# Nanobody design against a Uup C-terminal domain-containing protein

Our target is an ABC transporter Uup C-terminal domain-containing protein from Bacilli, possibly just one domain of it. The site is mostly helical, with leucines and methionine lying among glutamines and glutamates.

Here is the target: MNELQYENNLVLLGQLRDQLQRLEETDYMTAYYKGYSASGATLEEIKAELQMLEAQIHKLEEELDDFEW

And here is the starting nanobody: QVQLQESGGGLVQAGGSLRLSCKASGIVSSIQMTTWYRQAPGKERELVALILRIGTTVTVDSVKGRFTISRDNVQNTVYLEMNNLKPEDTAVYYCNAEDKEGSDSYWGQGTQVTVSS

The predicted pose of the binder on its target:
């Protein structure tokens, strides 16, 4: 990974974290109280999405940590 | 068990458009996330866009506004629509599918996209 890819991956990490936060703060809370989110997703489906986003974030964090200046 | 087949690549002039397809077969109901990656010669594979089962998408900033990821659940196909193509978009494009457990990951064979100036 070169310096340009490193910087692009930092931006991507921010995008993934923003999506994680959105799911946690809106879709999860709506599904918790109403049984489904505004998009029609169940709480179980949203939890699966959170898990997938967290895994992708972790993978990207490991790649960024392995970068050598 | 899931099998993925990419198609839609080719040679196109700068400013042109292509639509890549990632058709899934097998136990497709287990797929939770589909991701497009690309790998240019001499570079590491990089994420381009992803789509999650409930419709959440992420698209990297370098292609945002030019590339769109979408899914047709009837055809079990994930698309990458690429507009205003640039020579730096030249790469082999791969799709990847991951299931809920995250331990099973499936890759297509890749499709070449070449953008001439």
């Amino acid at each position: 990974m070169n310096e340009l890819q490193y910087e692009n991956n930092l931006v991507l990490l921010g995008q993934l974290r923003d999506q994680l936060q959105r799911l946690e703060e809106t879709d999860y809370m709506t599904a918790y109280y109403k049984g489904y989110s505004a998009s029609g997703a169940t709480l179980e489906e949203i939890k699966a999405e959170l898990q997938m986003l967290e895994a992708q974030i972790h993978k990207l964090e490991e790649e960024l940590d392995d970068f050598e200046w | 068990q899931v099998q993925l087949q990419e198609s839609g690549g080719g040679l196109v002039q700068a400013g042109g458009s292509l639509r890549l397809s990632c058709k899934a077969s097998g136990i497709v109901s287990s797929i939770q996330m589909t991701t497009w990656y690309r790998q240019a010669p001499g570079k590491e594979r990089e994420l381009v866009a992803l789509i999650l089962r409930i419709g959440t998408t992420v698209t990297v900033d370098s292609v945002k506004g030019r590339f769109t990821i979408s899914r047709d659940n009837v055809q079990n196909t994930v698309y990458l629509e690429m507009n205003n193509l640039k020579p730096e978009d030249t790469a082999v494009y791969y799709c990847n599918a991951e299931d809920k457990e995250g331990s099973d990951s499936y890759w297509g064979q890749g499709t070449q996209v070449t953008v001439s100036s």

Every verdict on binding is a prediction, with structures and outcomes computed rather than measured. Numbering runs sequentially along each chain, without an antibody scheme.

At the outset, the nanobody's CDR2 stretches from target Q15, L16 and Q19 across to E45, E49 and L53. CDR1 and CDR3 meet target M52, while the framework reaches target M1, Q5, V11, L12 and Q15. All replacements are in the nanobody, and each candidate is compared with the baseline, the best design so far.

1. We begin in CDR2 with R53W and V58I. R53 makes a backbone hydrogen bond to target E49, and V58 rests against target L16 and Q19. The candidate ranks far lower. No reliable complex emerges, so contacts cannot tell us why.

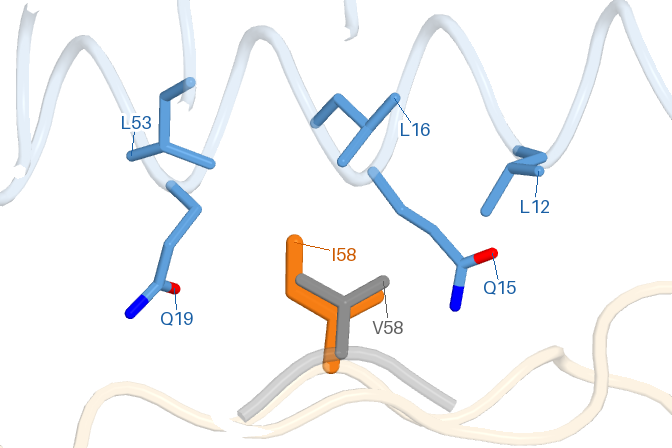
V58I beside target L12, Q15, L16 and Q19, with the old side chain gray, the new one orange and target residues blue. In every panel, a dashed line is a polar contact in that particular model; the discussion ignores those that don't recur across predictions.

2. Now R53W is paired with T56I, also in CDR2. Both original residues hydrogen-bond to target E49, and T56 touches target Q19 too. The pair is predicted to be strongly deleterious. Its placement is uncertain; isoleucine lacks threonine's hydroxyl, but neither replacement is isolated.

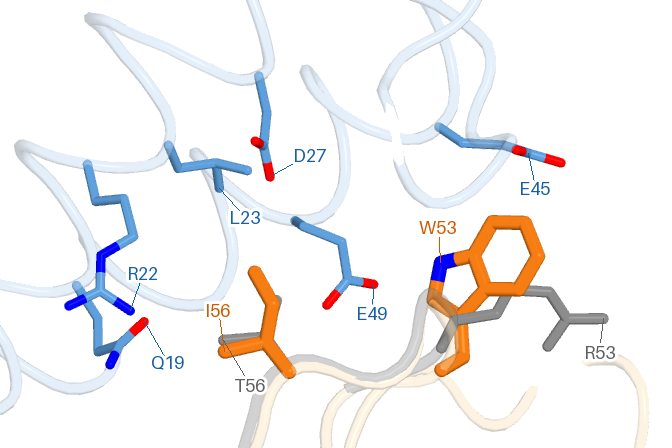
T56I and R53W near target Q19, L23, E45 and E49.

3. Next, V58I, at the contact with target L16 and Q19, accompanies E98Y in CDR3. E98 touches target M52 and forms a salt bridge with target K59. This is computed to be highly unfavorable, with no dependable pose. Tyrosine cannot keep the charge pair, which may contribute.

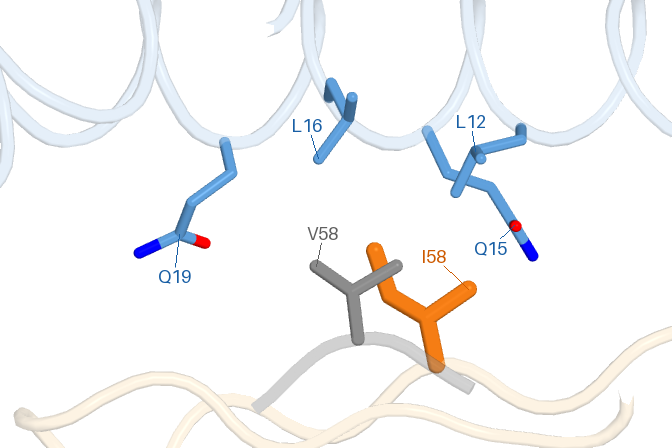
V58I among target L12, Q15, L16 and Q19.

4. Here we take S30R in CDR1 with R53W. S30 has no stable partner, while the R53 backbone bonds to target E49. The result ranks lower. W53 keeps that bond and leans on target E45, and nanobody Q32 gains a hydrogen bond to target E49, but V58 leaves target Q19. These mixed changes offer no clear explanation.

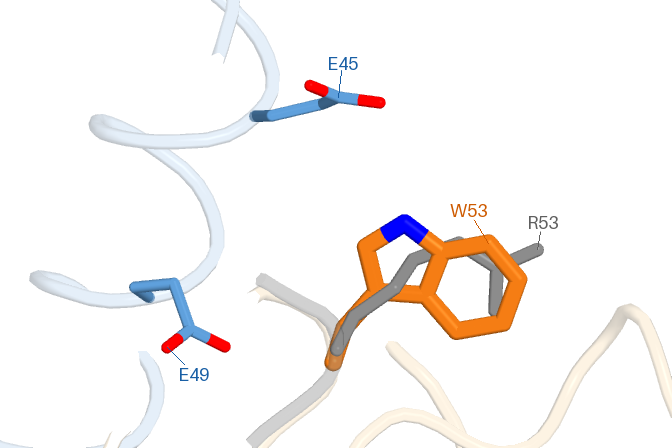
R53W beside target E45 and E49.

5. Consider L50V, L52E, R53K and T56S, all in CDR2. L50 grazes target L16, L52 nestles against target E49, M52 and L53, and R53 and T56 bond to target E49. The ranking falls steeply, and the pose is unresolved. Plausibly, a carboxylate at position 52 is poorly suited to acidic and hydrophobic neighbors.

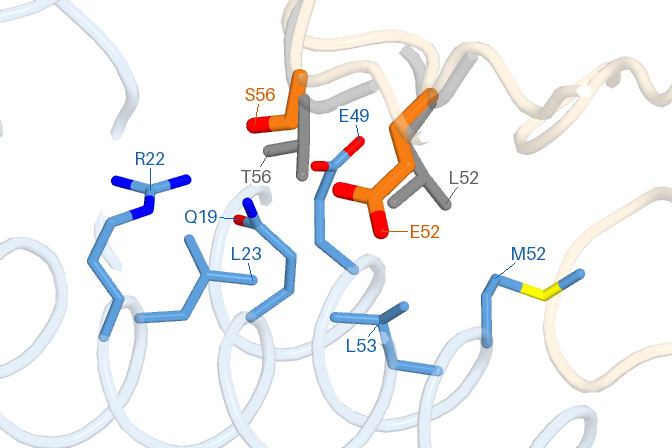
T56S and L52E, overlaid on the earlier pose, near target Q19, E49, M52 and L53.

6. This candidate combines V58I with E98L. The valine contacts target L16 and Q19, and the glutamate target M52 and K59. It ranks far lower, without a trustworthy complex. Leucine, like tyrosine, removes the salt-bridging charge, although both candidates also carry V58I.

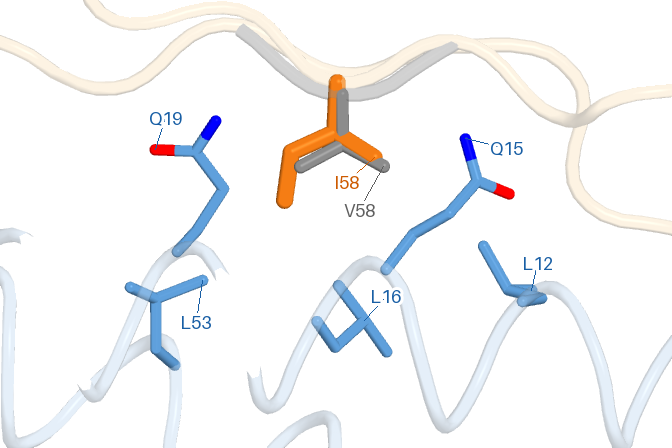
V58I, overlaid on the earlier pose, near target L12, Q15, L16 and Q19.

7. Now I54S and V58I in CDR2 join D99L and S103T in CDR3. I54 lies against target A41, E45 and E49, and V58 against target L16 and Q19; D99 skims target M52, and S103 has no regular contact. The set is computed to be unfavorable. S54 hydrogen-bonds to target E49 and I58 adds target Q15, but R53 and T56 lose their bonds to target E49, and L52 leaves target M52. Serine may be too small to seat the loop.

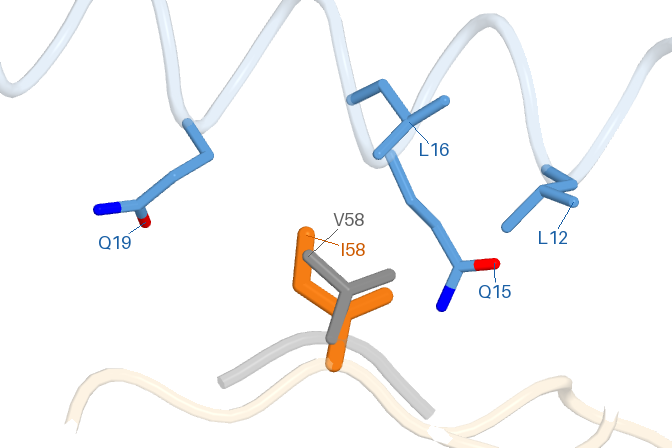
V58I facing target L12, Q15, L16 and Q19.

8. R53Q and T59S replace CDR2 residues whose backbones bond to target E49 and Q15, respectively. The prediction is strongly deleterious, and no clear binding mode appears. Either new residue could make a backbone bond, so an effect on loop shape is one possibility.

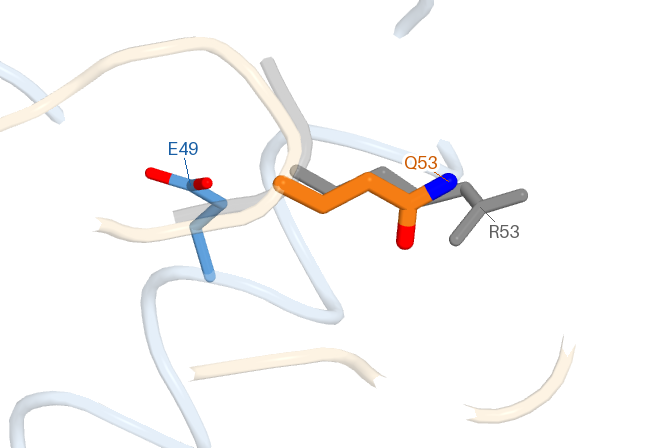
R53Q next to target E49.

9. We turn to L50A, R53D, T59V and D99G. L50 and D99 brush target L16 and M52, while R53 and T59 supply those same backbone bonds. The candidate ranks far below the baseline and cannot be placed reliably. Aspartate might repel the nearby target glutamates, and alanine and glycine might loosen the loops.

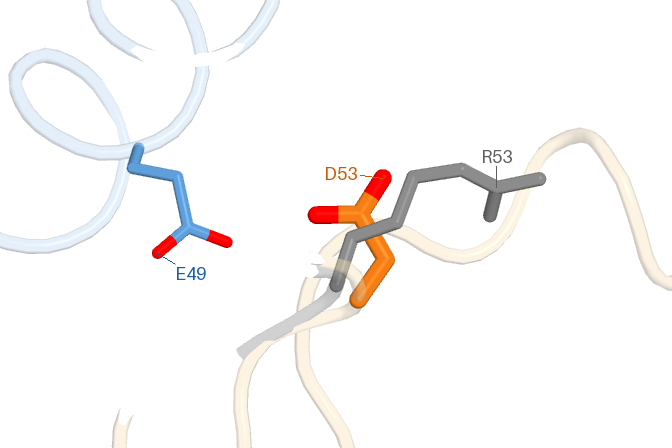
R53D, overlaid on the earlier pose, beside target E49.

10. Next come S30R and I54L. S30 makes no lasting contact; I54 touches target A41, E45 and E49, with a backbone bond to the last. This candidate ranks higher, and both replacements enter the baseline. L54 retains those contacts and adds target I46, although L52 slips from target M52 and V58 from target Q19. R30 finds no partner, so leucine's different branching is the likelier, though unisolated, cause.

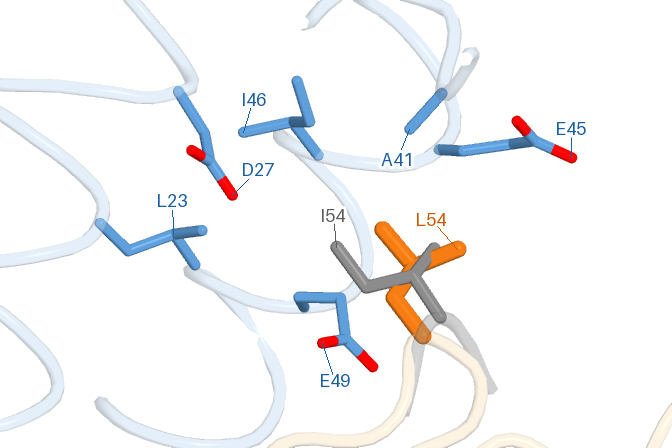
I54L among target A41, E45, I46 and E49.

11. From there we make L54H and D99M. L54 sits against target A41, E45, I46 and E49, and D99 only grazes target M52. The change is computed to be very unfavorable. H54 shifts toward target S39, G40 and A41, gaining hydrogen bonds but abandoning E45 and I46. R53 loses its backbone bond, V58 regains target Q19, and M99 remains peripheral. The polar contacts apparently cannot make up for leucine's fit.

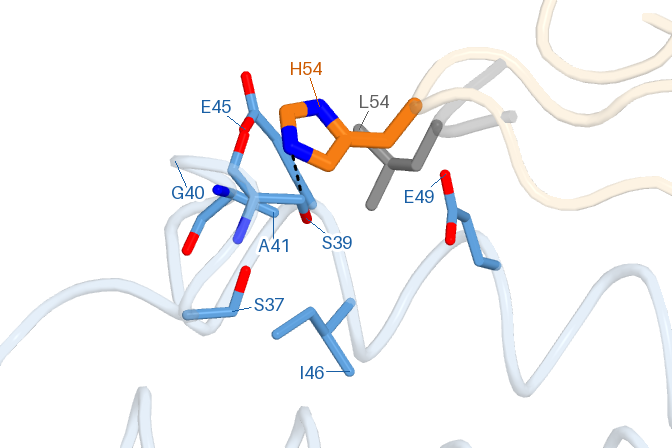
L54H near target S39, G40, A41, I46 and E49.

12. L52I, R53L, L54P and T56L rework CDR2. L52 touches target E49 and L53, R53 bonds to target E49, L54 reaches target I46, and T56 meets target Q19. Together they rank much lower. I52 adds target M52, but positions 53 and 54 lose their backbone bonds, P54 misses target I46, and L56 makes only glancing contacts. Proline, with no amide hydrogen and a constrained backbone, probably disturbs the loop.

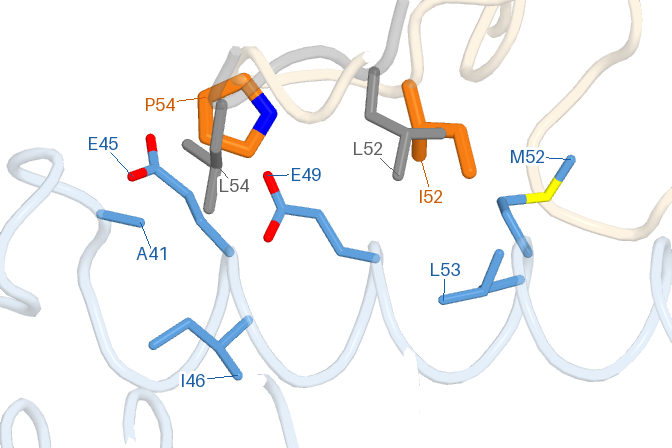
L54P and L52I near target E45, I46, E49, M52 and L53.

13. Now take L52I with R53G. The leucine rests on target E49 and L53, and the arginine's backbone bonds to target E49. This is predicted to be severely deleterious, leaving the pose in doubt. Isoleucine's branch near the backbone or glycine's flexibility could unsettle CDR2.

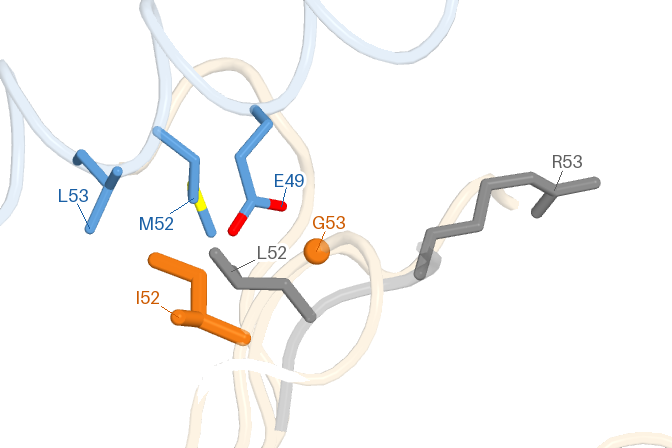
L52I and R53G beside target E49, M52 and L53.

14. Here V58I comes with D99L. In this baseline V58 touches target L16, and D99 skims target M52. The effect is predicted to be neutral, and the baseline stays. I58 adds target Q15, L99 remains marginal, and R53 loses its backbone bond to target E49. Gain and loss may cancel.

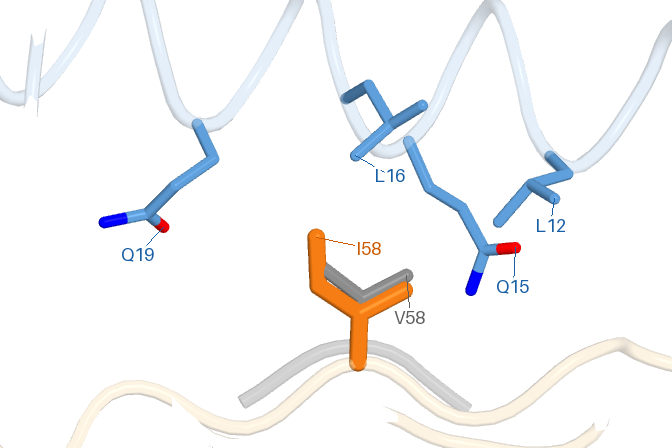
V58I alongside target L12, Q15, L16 and Q19.

15. We next pair T56I with K100R in CDR3. T56 contacts target Q19, and K100 target A48. The pair is computed to be favorable, and both are carried forward. Those contacts persist, and R100 adds a salt bridge with target E44. Nanobody Q32 gains target A48 and a hydrogen bond to target E49, while L52 recovers target M52. Either the charge pair or better overall seating could account for the gain.

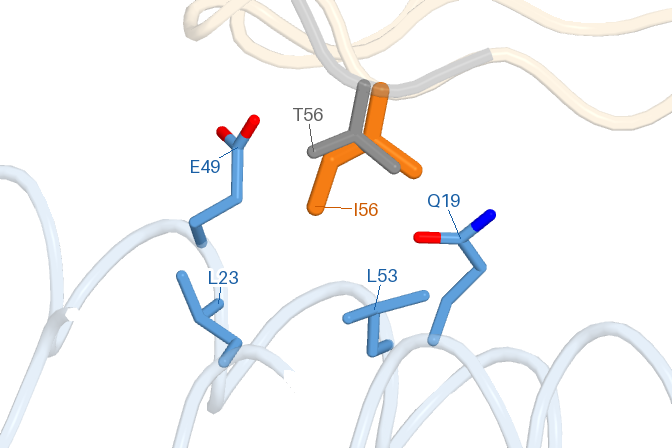
T56I near target Q19, L23, E49 and L53.

16. M33E in CDR1 accompanies I56L. M33 lies against target M52 and Q56, and I56 against target Q19. The candidate ranks far lower, with no convincing complex. A charge may suit the target methionine poorly, and leucine may fit position 56 less well; we cannot separate the two.

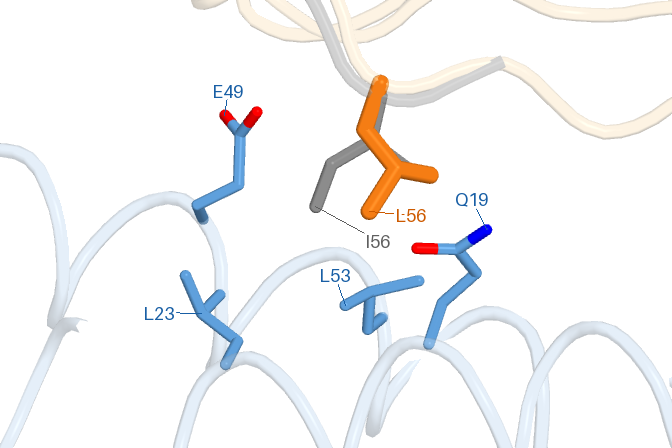
I56L, overlaid on the earlier pose, near target Q19, L23, E49 and L53.

17. Now V28T in CDR1 and E101A in CDR3 join R53W and V58I. V28 and E101 lack stable contacts, R53 bonds to target E49, and V58 touches target L12, Q15 and L16. The combination is predicted to be beneficial and becomes the baseline. W53 keeps the backbone bond and hydrogen-bonds to target E45, I58 meets target Q15, L16 and Q19, and A101 settles against target Q51 and M52. T28 stays unengaged, and R100 loses target E44 and A48. Since R53W and V58I also occur in lower-ranked candidates, removing a negative charge near this acidic target may matter, though nothing isolates it.

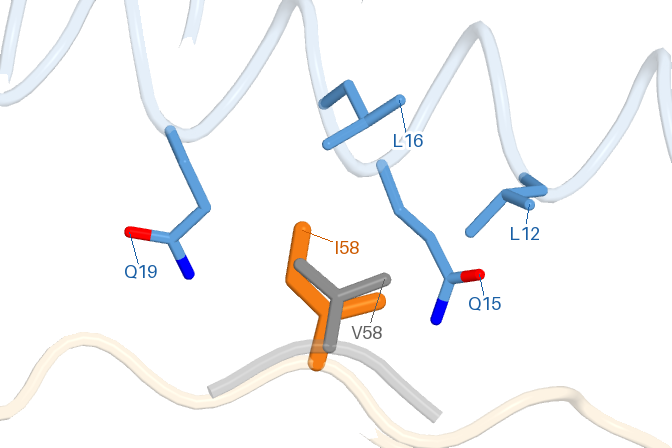
V58I with target L12, Q15, L16 and Q19.

18. Consider L54G and I58L. L54 contacts target A41, E45, I46 and E49, and I58 target Q15, L16 and Q19. These replacements are computed to be strongly unfavorable, and no dependable placement results. Glycine removes the side chain that reached target I46, a likely cost, though leucine's shape at 58 may also matter.

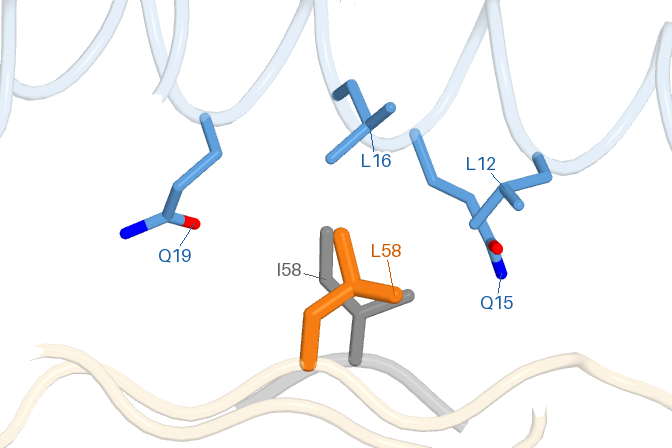
I58L among target L12, Q15, L16 and Q19.

19. L52I is combined with I56G. L52 lies against target E49, M52 and L53, and I56 against target Q19 and E49. The ranking drops sharply, and the complex is uncertain. Glycine presumably leaves a gap, while altered branching at 52 may compound it.

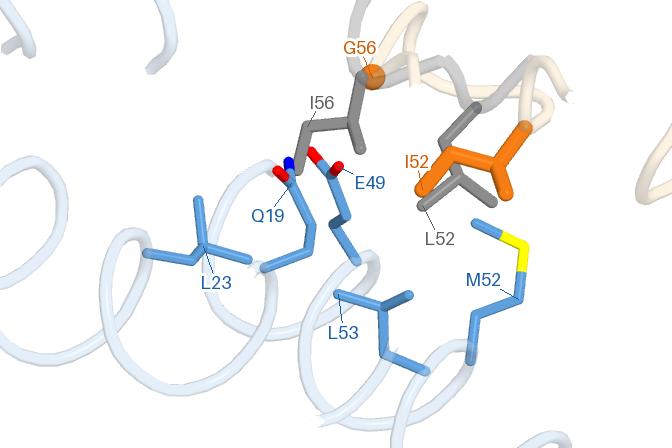
L52I and I56G near target Q19, E49, M52 and L53.

The best design overall is candidate 17, carrying V28T, S30R, R53W, I54L, T56I, V58I, K100R and E101A. It ranks far higher than the start, and its interface is predicted with confidence.

Here is its sequence: QVQLQESGGGLVQAGGSLRLSCKASGITSRIQMTTWYRQAPGKERELVALILWLGITITVDSVKGRFTISRDNVQNTVYLEMNNLKPEDTAVYYCNAEDRAGSDSYWGQGTQVTVSS

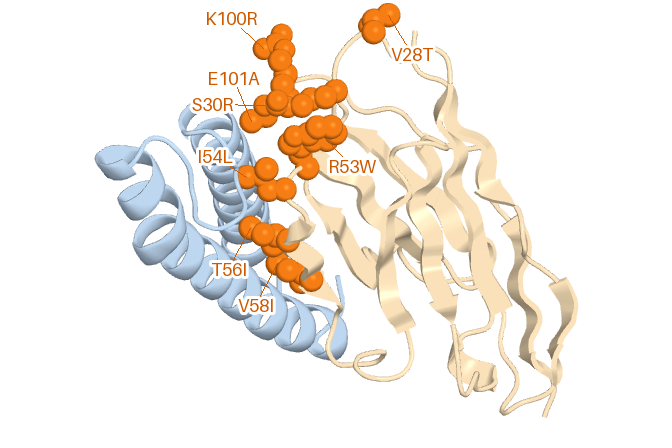
The final complex, with the target pale blue, the nanobody pale orange and side chains that differ from the start as orange spheres.

So what does this target want? The predictions favor a hydrophobic CDR2 with carefully matched shapes: leucine at 52 against target M52 and L53, leucine at 54 reaching target I46, and isoleucine at 56 against target Q19. Position 58 takes valine or isoleucine beside target L16. Backbone hydrogen bonds tie positions 53 and 54 to target E49, and T59 to target Q15. Position 53 accommodates arginine or, depending on accompanying replacements, tryptophan.

Around that core, the favored design surrounds target M52 with nanobody Q32, M33, E98 and a small, uncharged A101, while framework L47 covers target L12.

The predictions disfavor candidates with acidic residues at 33, 52 or 53, glycine at 53, 54 or 56, or serine, histidine or proline at 54. They also disfavor those with isoleucine at 52, leucine at 56, or a hydrophobic substitute for E98. Because every candidate combines replacements, each of these preferences remains an inference.